# Mutating a minibinder against a GIY-YIG nuclease superfamily protein

The target is a GIY-YIG nuclease superfamily protein from Candidatus Lokiarchaeota.

Target sequence: MPLYYVYILKCENIKNGNVSLYTGSTQDLMKRFEQHRKGVGGAKYTRGKKLELVYFETHLTRSDVMKREYEIKSYTSSKKWEIVDEFQKKMEDSKSK

Starting binder: QKKEELFEKLFSIMQKEYELMKEFFKKSGEMSDSEDEKFEKEMRQVQEEYEKMEKEFMEEEKQ

All structures and binding outcomes here are computed predictions, not measurements.

## Round 1

Problem: Would dropping F11M/Y18F from the panel mean missing a better binder?

Solution: No, predicted binding declines, so the starting design remains the incumbent, the best so far. On its first helix, Phe11 lies against target Lys90, Met91 and Ser94. Binder Tyr18 nestles among target Leu53, Phe56, Phe87 and Met91, hydrogen bonding to Gln88 and the Leu53 backbone. The variant has no reliable pose, so its contacts cannot explain the decline.

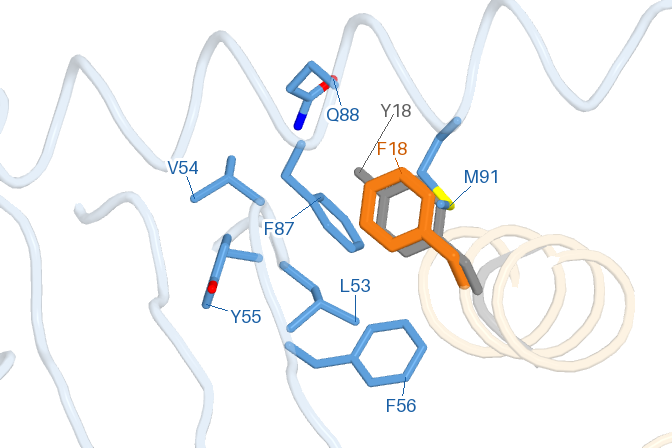
Y18F, with the old side chain gray, the new one orange, and target residues including Leu53, Phe56 and Gln88 blue. In every panel, a dashed line is a polar contact in that particular model; the discussion ignores those that don't recur across predictions.

## Round 2

Problem: Does Q15E/F24V leave binding unchanged?

Solution: No, predicted binding goes down. On the binder's first helix, Gln15 touches target Met91 and hydrogen bonds to Ser94, while binder Phe24 covers target Met30 and Glu34. The added charge or smaller side chain could be responsible, but the variant's placement is uncertain.

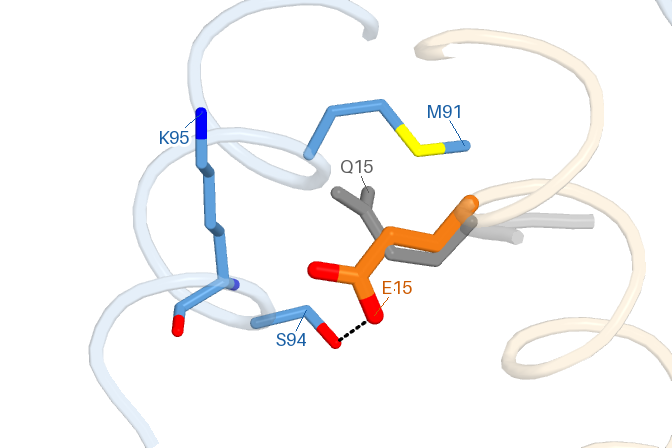
Q15E beside target Met91, Ser94 and Lys95.

## Round 3

Problem: Does M14K/F24L undermine what the incumbent does well?

Solution: Yes, it is predicted to bind worse. Met14, on the binder's first helix, rests on target Phe56. Lysine may suit that aromatic neighbor poorly, but Phe24 changes too, and no dependable pose emerges.

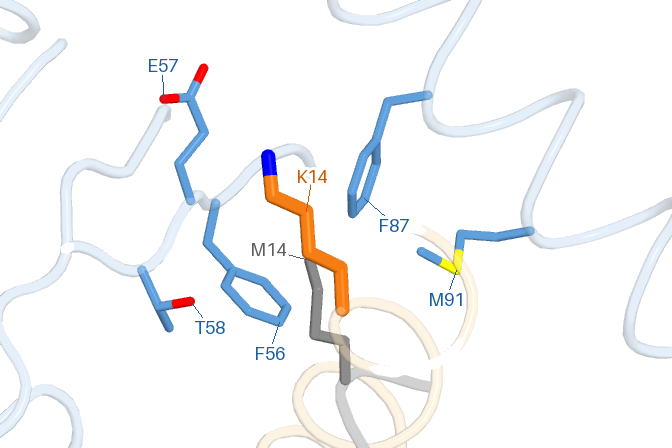
M14K near target Phe56, Phe87 and Met91.

## Round 4

Problem: Would discarding Y18I/F25M mean losing a better binder?

Solution: No, predicted binding falls sharply. The binder's first helix loses both the Tyr18 ring and that of Phe25, which meets target Phe33, Leu51 and Glu52. The replacements are hydrophobic, suggesting that size and shape also matter, though the variant cannot be placed reliably.

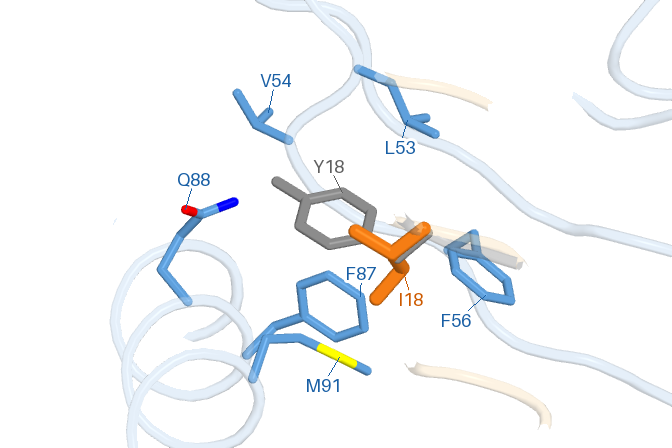
Y18I laid onto the earlier pose, with target Leu53, Phe56 and Phe87.

## Round 5

Problem: Does binding stay the same with S28K/F39L?

Solution: No, it is predicted to weaken. Ser28, in the binder's loop, hydrogen bonds to target Arg37, while Phe39, on the binder's second helix, grazes target Met30. Lysine might repel the arginine, but there is no trustworthy pose to check.

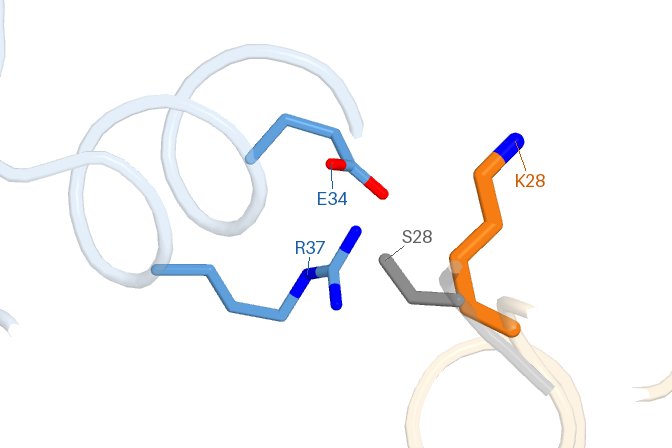
S28K beside target Glu34 and Arg37.

## Round 6

Problem: Does E19H/F24L undercut the incumbent's strengths?

Solution: No, predicted binding keeps pace, and the incumbent stays. On the binder's first helix, Glu19 forms a salt bridge with target Lys95, whereas histidine only brushes target Met91. Binder Leu24 meets target Phe33 in place of Met30 and Glu34. Binder Glu17 gains target Leu29, while binder Tyr18 loses target Leu53. The salt bridge appears dispensable in this combination.

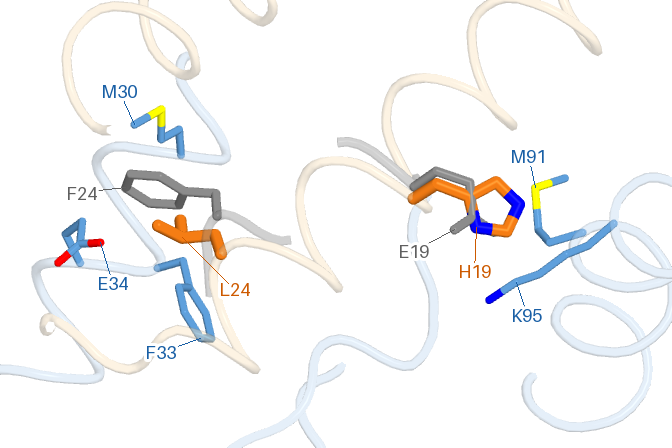
E19H/F24L with target Met30, Phe33, Glu34, Met91 and Lys95.

## Round 7

Problem: Would leaving out M14Y/Y18R mean overlooking a better binder?

Solution: No, predicted binding is far worse, with no credible pose. Binder Met14 and Tyr18 both contact target Phe56. Arginine probably pays heavily for bringing charge into that hydrophobic patch, and tyrosine at binder position 14 may crowd it.

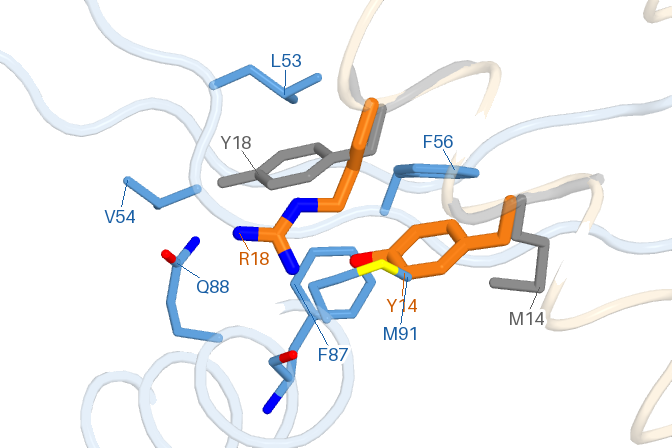
M14Y/Y18R laid onto the earlier pose, with target Phe56, Phe87 and Met91.

## Round 8

Problem: Is binding unaffected by Y18N/F25L?

Solution: No, predicted binding drops steeply. As in round 4, the binder loses the rings facing target Phe56 and Phe33. Small, polar asparagine seems a poor substitute for tyrosine's broad surface, but the pose is unresolved and either mutation could contribute.

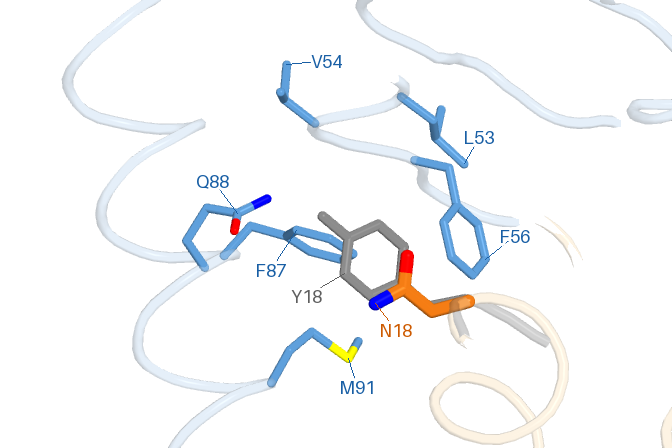
Y18N laid onto the earlier pose, with target Leu53, Phe56 and Phe87.

## Round 9

Problem: Does E40Q/K55I undermine what the incumbent does well?

Solution: No, predicted binding improves, and this becomes the incumbent. Both mutations remove a charge from the binder's second helix. Gln40 only skims target Met30, as glutamate does, and neither lysine nor isoleucine at binder position 55 holds a steady contact. Binder Leu20 newly meets target Met30, but the contacts do not clearly explain the gain.

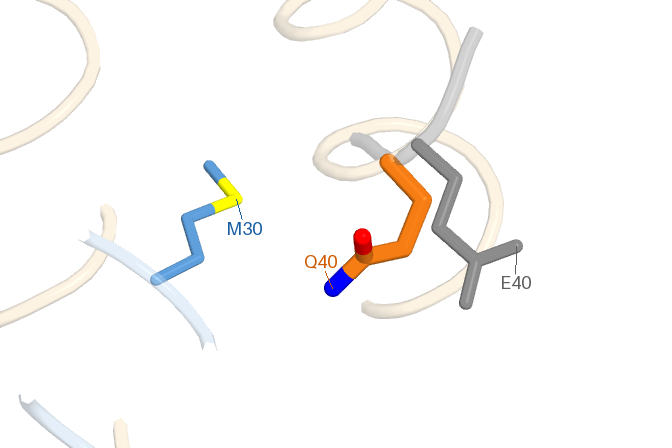
E40Q beside target Met30.

## Round 10

Problem: Would dropping Y18F/M21V mean missing a better binder?

Solution: No, predicted binding declines. Binder Phe18 keeps tyrosine's hydrophobic partners and adds target Val54, but loses the hydrogen bond to Gln88. On the same binder helix, Met21 spans target Leu29, Met30 and Leu53, whereas valine reaches only Leu53. Binder Leu20, Phe24 and Phe25 also lose contacts, so thinner packing is a plausible cause.

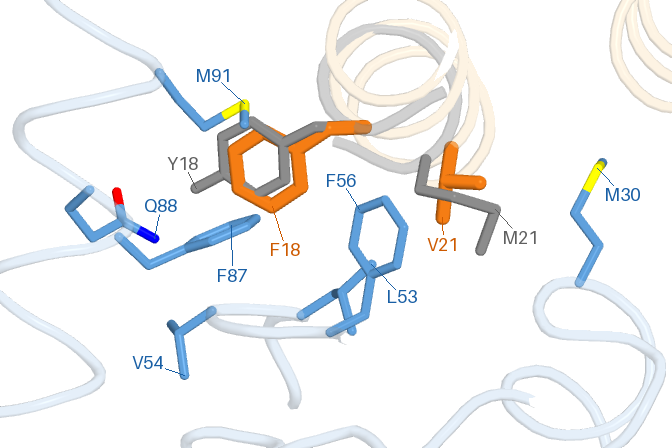
Y18F/M21V with target Met30, Leu53, Val54 and Gln88.

## Round 11

Problem: Does Y18F/F24L leave binding unchanged?

Solution: No, predicted binding falls a long way. The binder gives up the hydroxyl that bonds to target Gln88 and the ring covering target Met30, Phe33 and Glu34. These losses may compound, but without a reliable pose the size of the fall is unexplained.

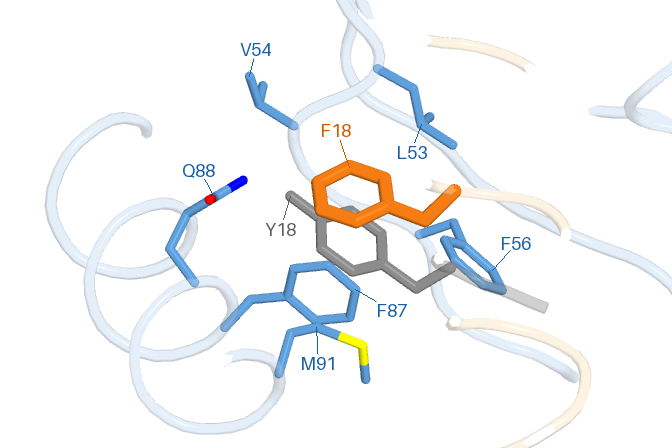
Y18F among target Leu53, Phe56, Phe87 and Gln88.

## Round 12

Problem: Does F24L/M58K erode the incumbent's strengths?

Solution: Yes, modelled binding is worse. Binder Leu24 retains target Met30 but loses Phe33 and Glu34, and binder Leu20, Phe25 and Ser28 also shed contacts. Position 58, on the binder's second helix, has no lasting target contact before or after.

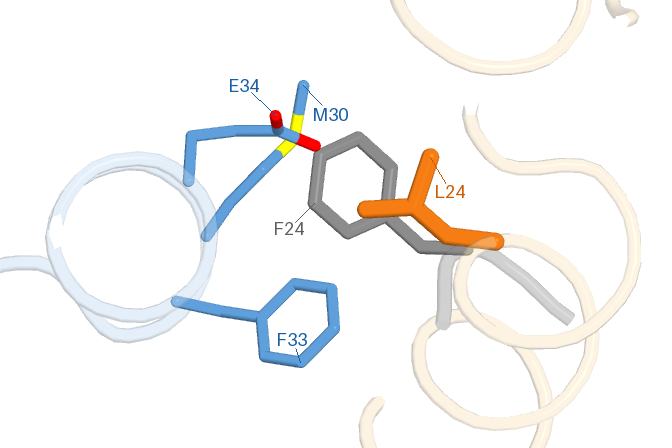
F24L beside target Met30, Phe33 and Glu34.

## Round 13

Problem: Would setting aside M58K alone mean missing a better binder?

Solution: No, predicted binding is about the same, and the incumbent stays. Neither side chain steadily engages the target. This points to F24L as the likely cause of the decline in round 12.

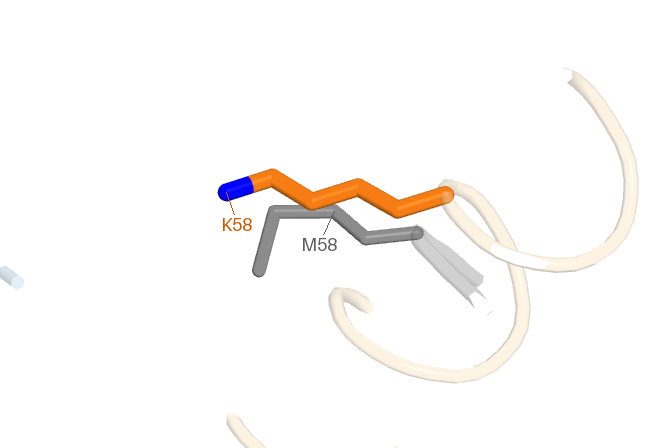
M58K, with no target residue close enough to draw.

## Round 14

Problem: Does binding hold steady with F24T/S28D?

Solution: No, it is predicted to be far worse. Binder Ser28 now touches target Phe33 and hydrogen bonds to Glu34 and Arg37. Aspartate might repel that glutamate, while threonine offers much less surface than binder Phe24. No dependable pose is available to confirm either idea.

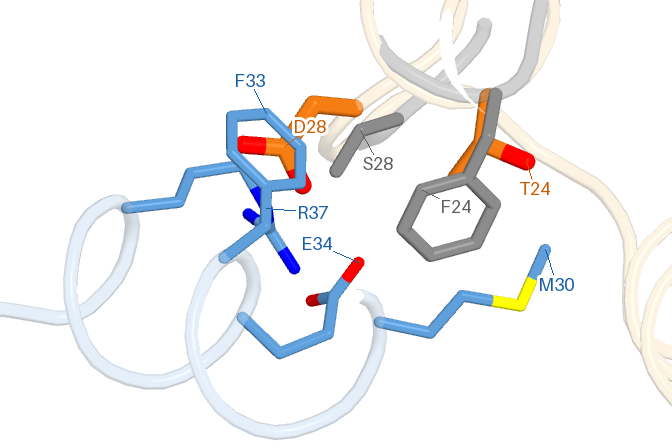
F24T/S28D laid onto the earlier pose, with target Met30, Phe33, Glu34 and Arg37.

## Round 15

Problem: Does E17L/Y18F undermine what the incumbent does well?

Solution: No, it is predicted to bind better and becomes the incumbent, retaining E40Q/K55I. Binder Glu17 lies against target Tyr5 and Phe56 and hydrogen bonds to Tyr5, whereas leucine only brushes them. Binder Phe18 trades the hydrogen bond to target Gln88 for packing and adds Val54.

The pose shifts, bringing binder Met14 onto target Phe87 and Met91, while binder Leu20 and Met21 leave target Met30. Since Y18F loses with other partners, shedding both polar groups may permit a better fit, but neither mutation is tested alone.

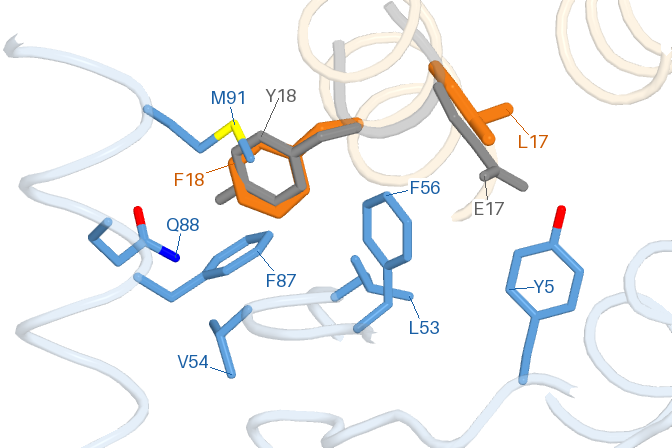
E17L/Y18F with target Tyr5, Val54, Phe56 and Gln88.

## Round 16

Problem: Would discarding M14Q/Q15V mean losing a better binder?

Solution: No, expected binding declines. Binder Gln14 keeps target Phe56 but loses Phe87 and Met91. Binder Val15 touches target Met91 but forfeits glutamine's hydrogen bonds to Ser94 and the Met91 backbone. The pair seems to put polarity where packing is useful and remove it where hydrogen bonds are available.

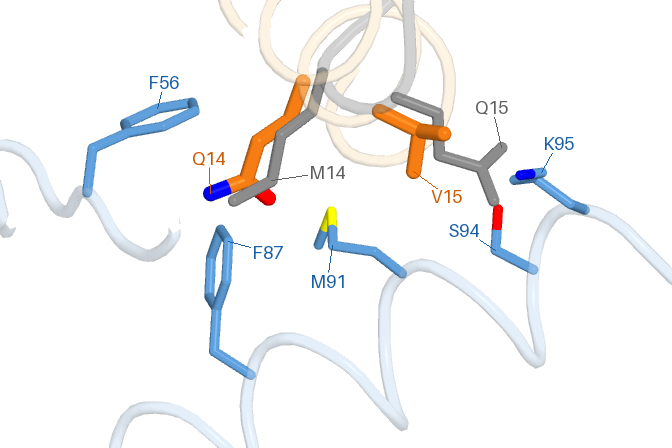
M14Q/Q15V with target Phe56, Phe87, Met91 and Ser94.

## Round 17

Problem: Does F11M leave binding unchanged?

Solution: No, predicted binding goes up, and F11M joins the incumbent. Binder Met11 keeps target Lys90 but releases Met91. Binder Gln15 loses its backbone hydrogen bond to target Met91 and settles against Met91, Ser94 and Lys95. Flexible methionine may give its neighbor room. The same mutation belongs to a losing pair in round 1, so a pair's result need not hold for each member.

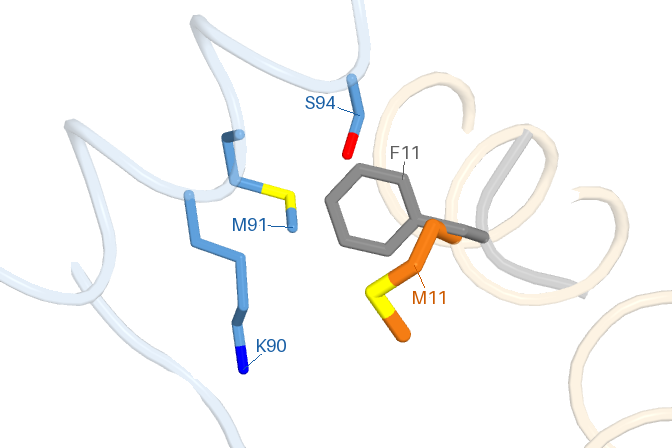
F11M beside target Lys90, Met91 and Ser94.

## Round 18

Problem: Does F24L/E51D undercut the incumbent's strengths?

Solution: Yes, predicted binding is far worse. Binder Phe24 lies against target Phe33, Glu34 and Arg37, with a backbone hydrogen bond to Arg37. Glu51, on the binder's second helix, touches target Leu3 and hydrogen bonds to Tyr5. Neither replacement keeps a steady contact, suggesting that two separate footholds loosen together.

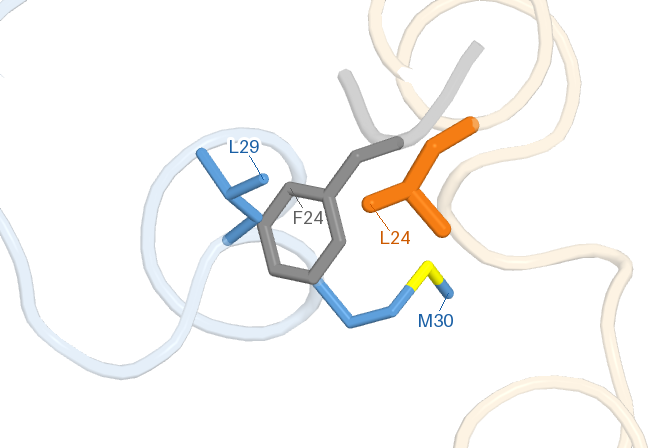
F24L, with the old binder laid onto the new pose, near target Leu29 and Met30.

## Round 19

Problem: Would dropping E51D alone mean missing a better binder?

Solution: No, predicted binding declines. Binder Asp51 keeps glutamate's contacts, including the hydrogen bond, so the cost may come from adjusting to a shorter side chain. Despite new contacts elsewhere, binder Met21 loses target Tyr5, binder Met43 loses target Phe33, and binder Tyr50 loses its hydrogen bond to target Thr58. The larger fall in round 18 suggests that F24L adds damage of its own.

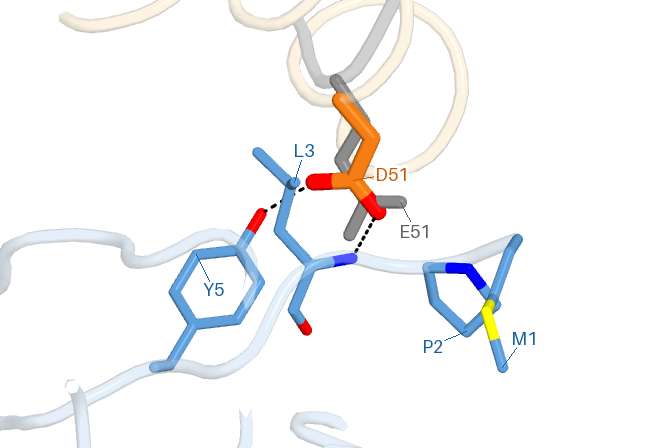
E51D beside target Met1, Pro2, Leu3 and Tyr5.

## What this target wants from a binder

The best design comes from round 17, carries F11M/E17L/Y18F/E40Q/K55I, and is predicted to bind far better than the start, with a confidently modelled interface.

Final binder: QKKEELFEKLMSIMQKLFELMKEFFKKSGEMSDSEDEKFQKEMRQVQEEYEKMEIEFMEEEKQ

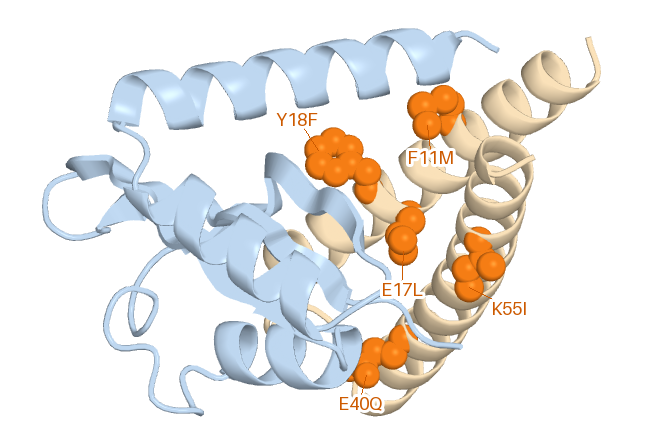
The final complex, with the target pale blue, the binder pale orange, and side chains that differ from the start as orange spheres.

The predictions favor a hydrophobic face on the binder's first helix. At its center, position 18 suits an aromatic ring against target Leu53, Val54, Phe56, Phe87 and Met91, with phenylalanine winning only alongside binder Leu17. Methionines at binder positions 14 and 21 bridge the target's strands and helices. Binder Phe24 and Phe25 both meet target Phe33, and leucine at 24 keeps pace in just one early pairing. Along the target's C-terminal helix, the models prefer flexible Met11 and polar Gln15 on the binder.

On the binder's second helix, they favor glutamate's reach at 51, toward target Leu3 and Tyr5, and the uncharged pair Gln40 and Ile55, which end up against target Met30 and Leu3. Binder Tyr50 meets target Phe56 and Thr58, and binder Asp36 forms a salt bridge with target Arg37, though neither is varied.

The predictions disfavor binders with lysine, glutamine or tyrosine at 14, nonaromatic residues at 18, smaller side chains at 21, 24, 25 or 51, or charge at 15 or 28. Most of these warnings come from paired mutations, so they are less certain for any single position.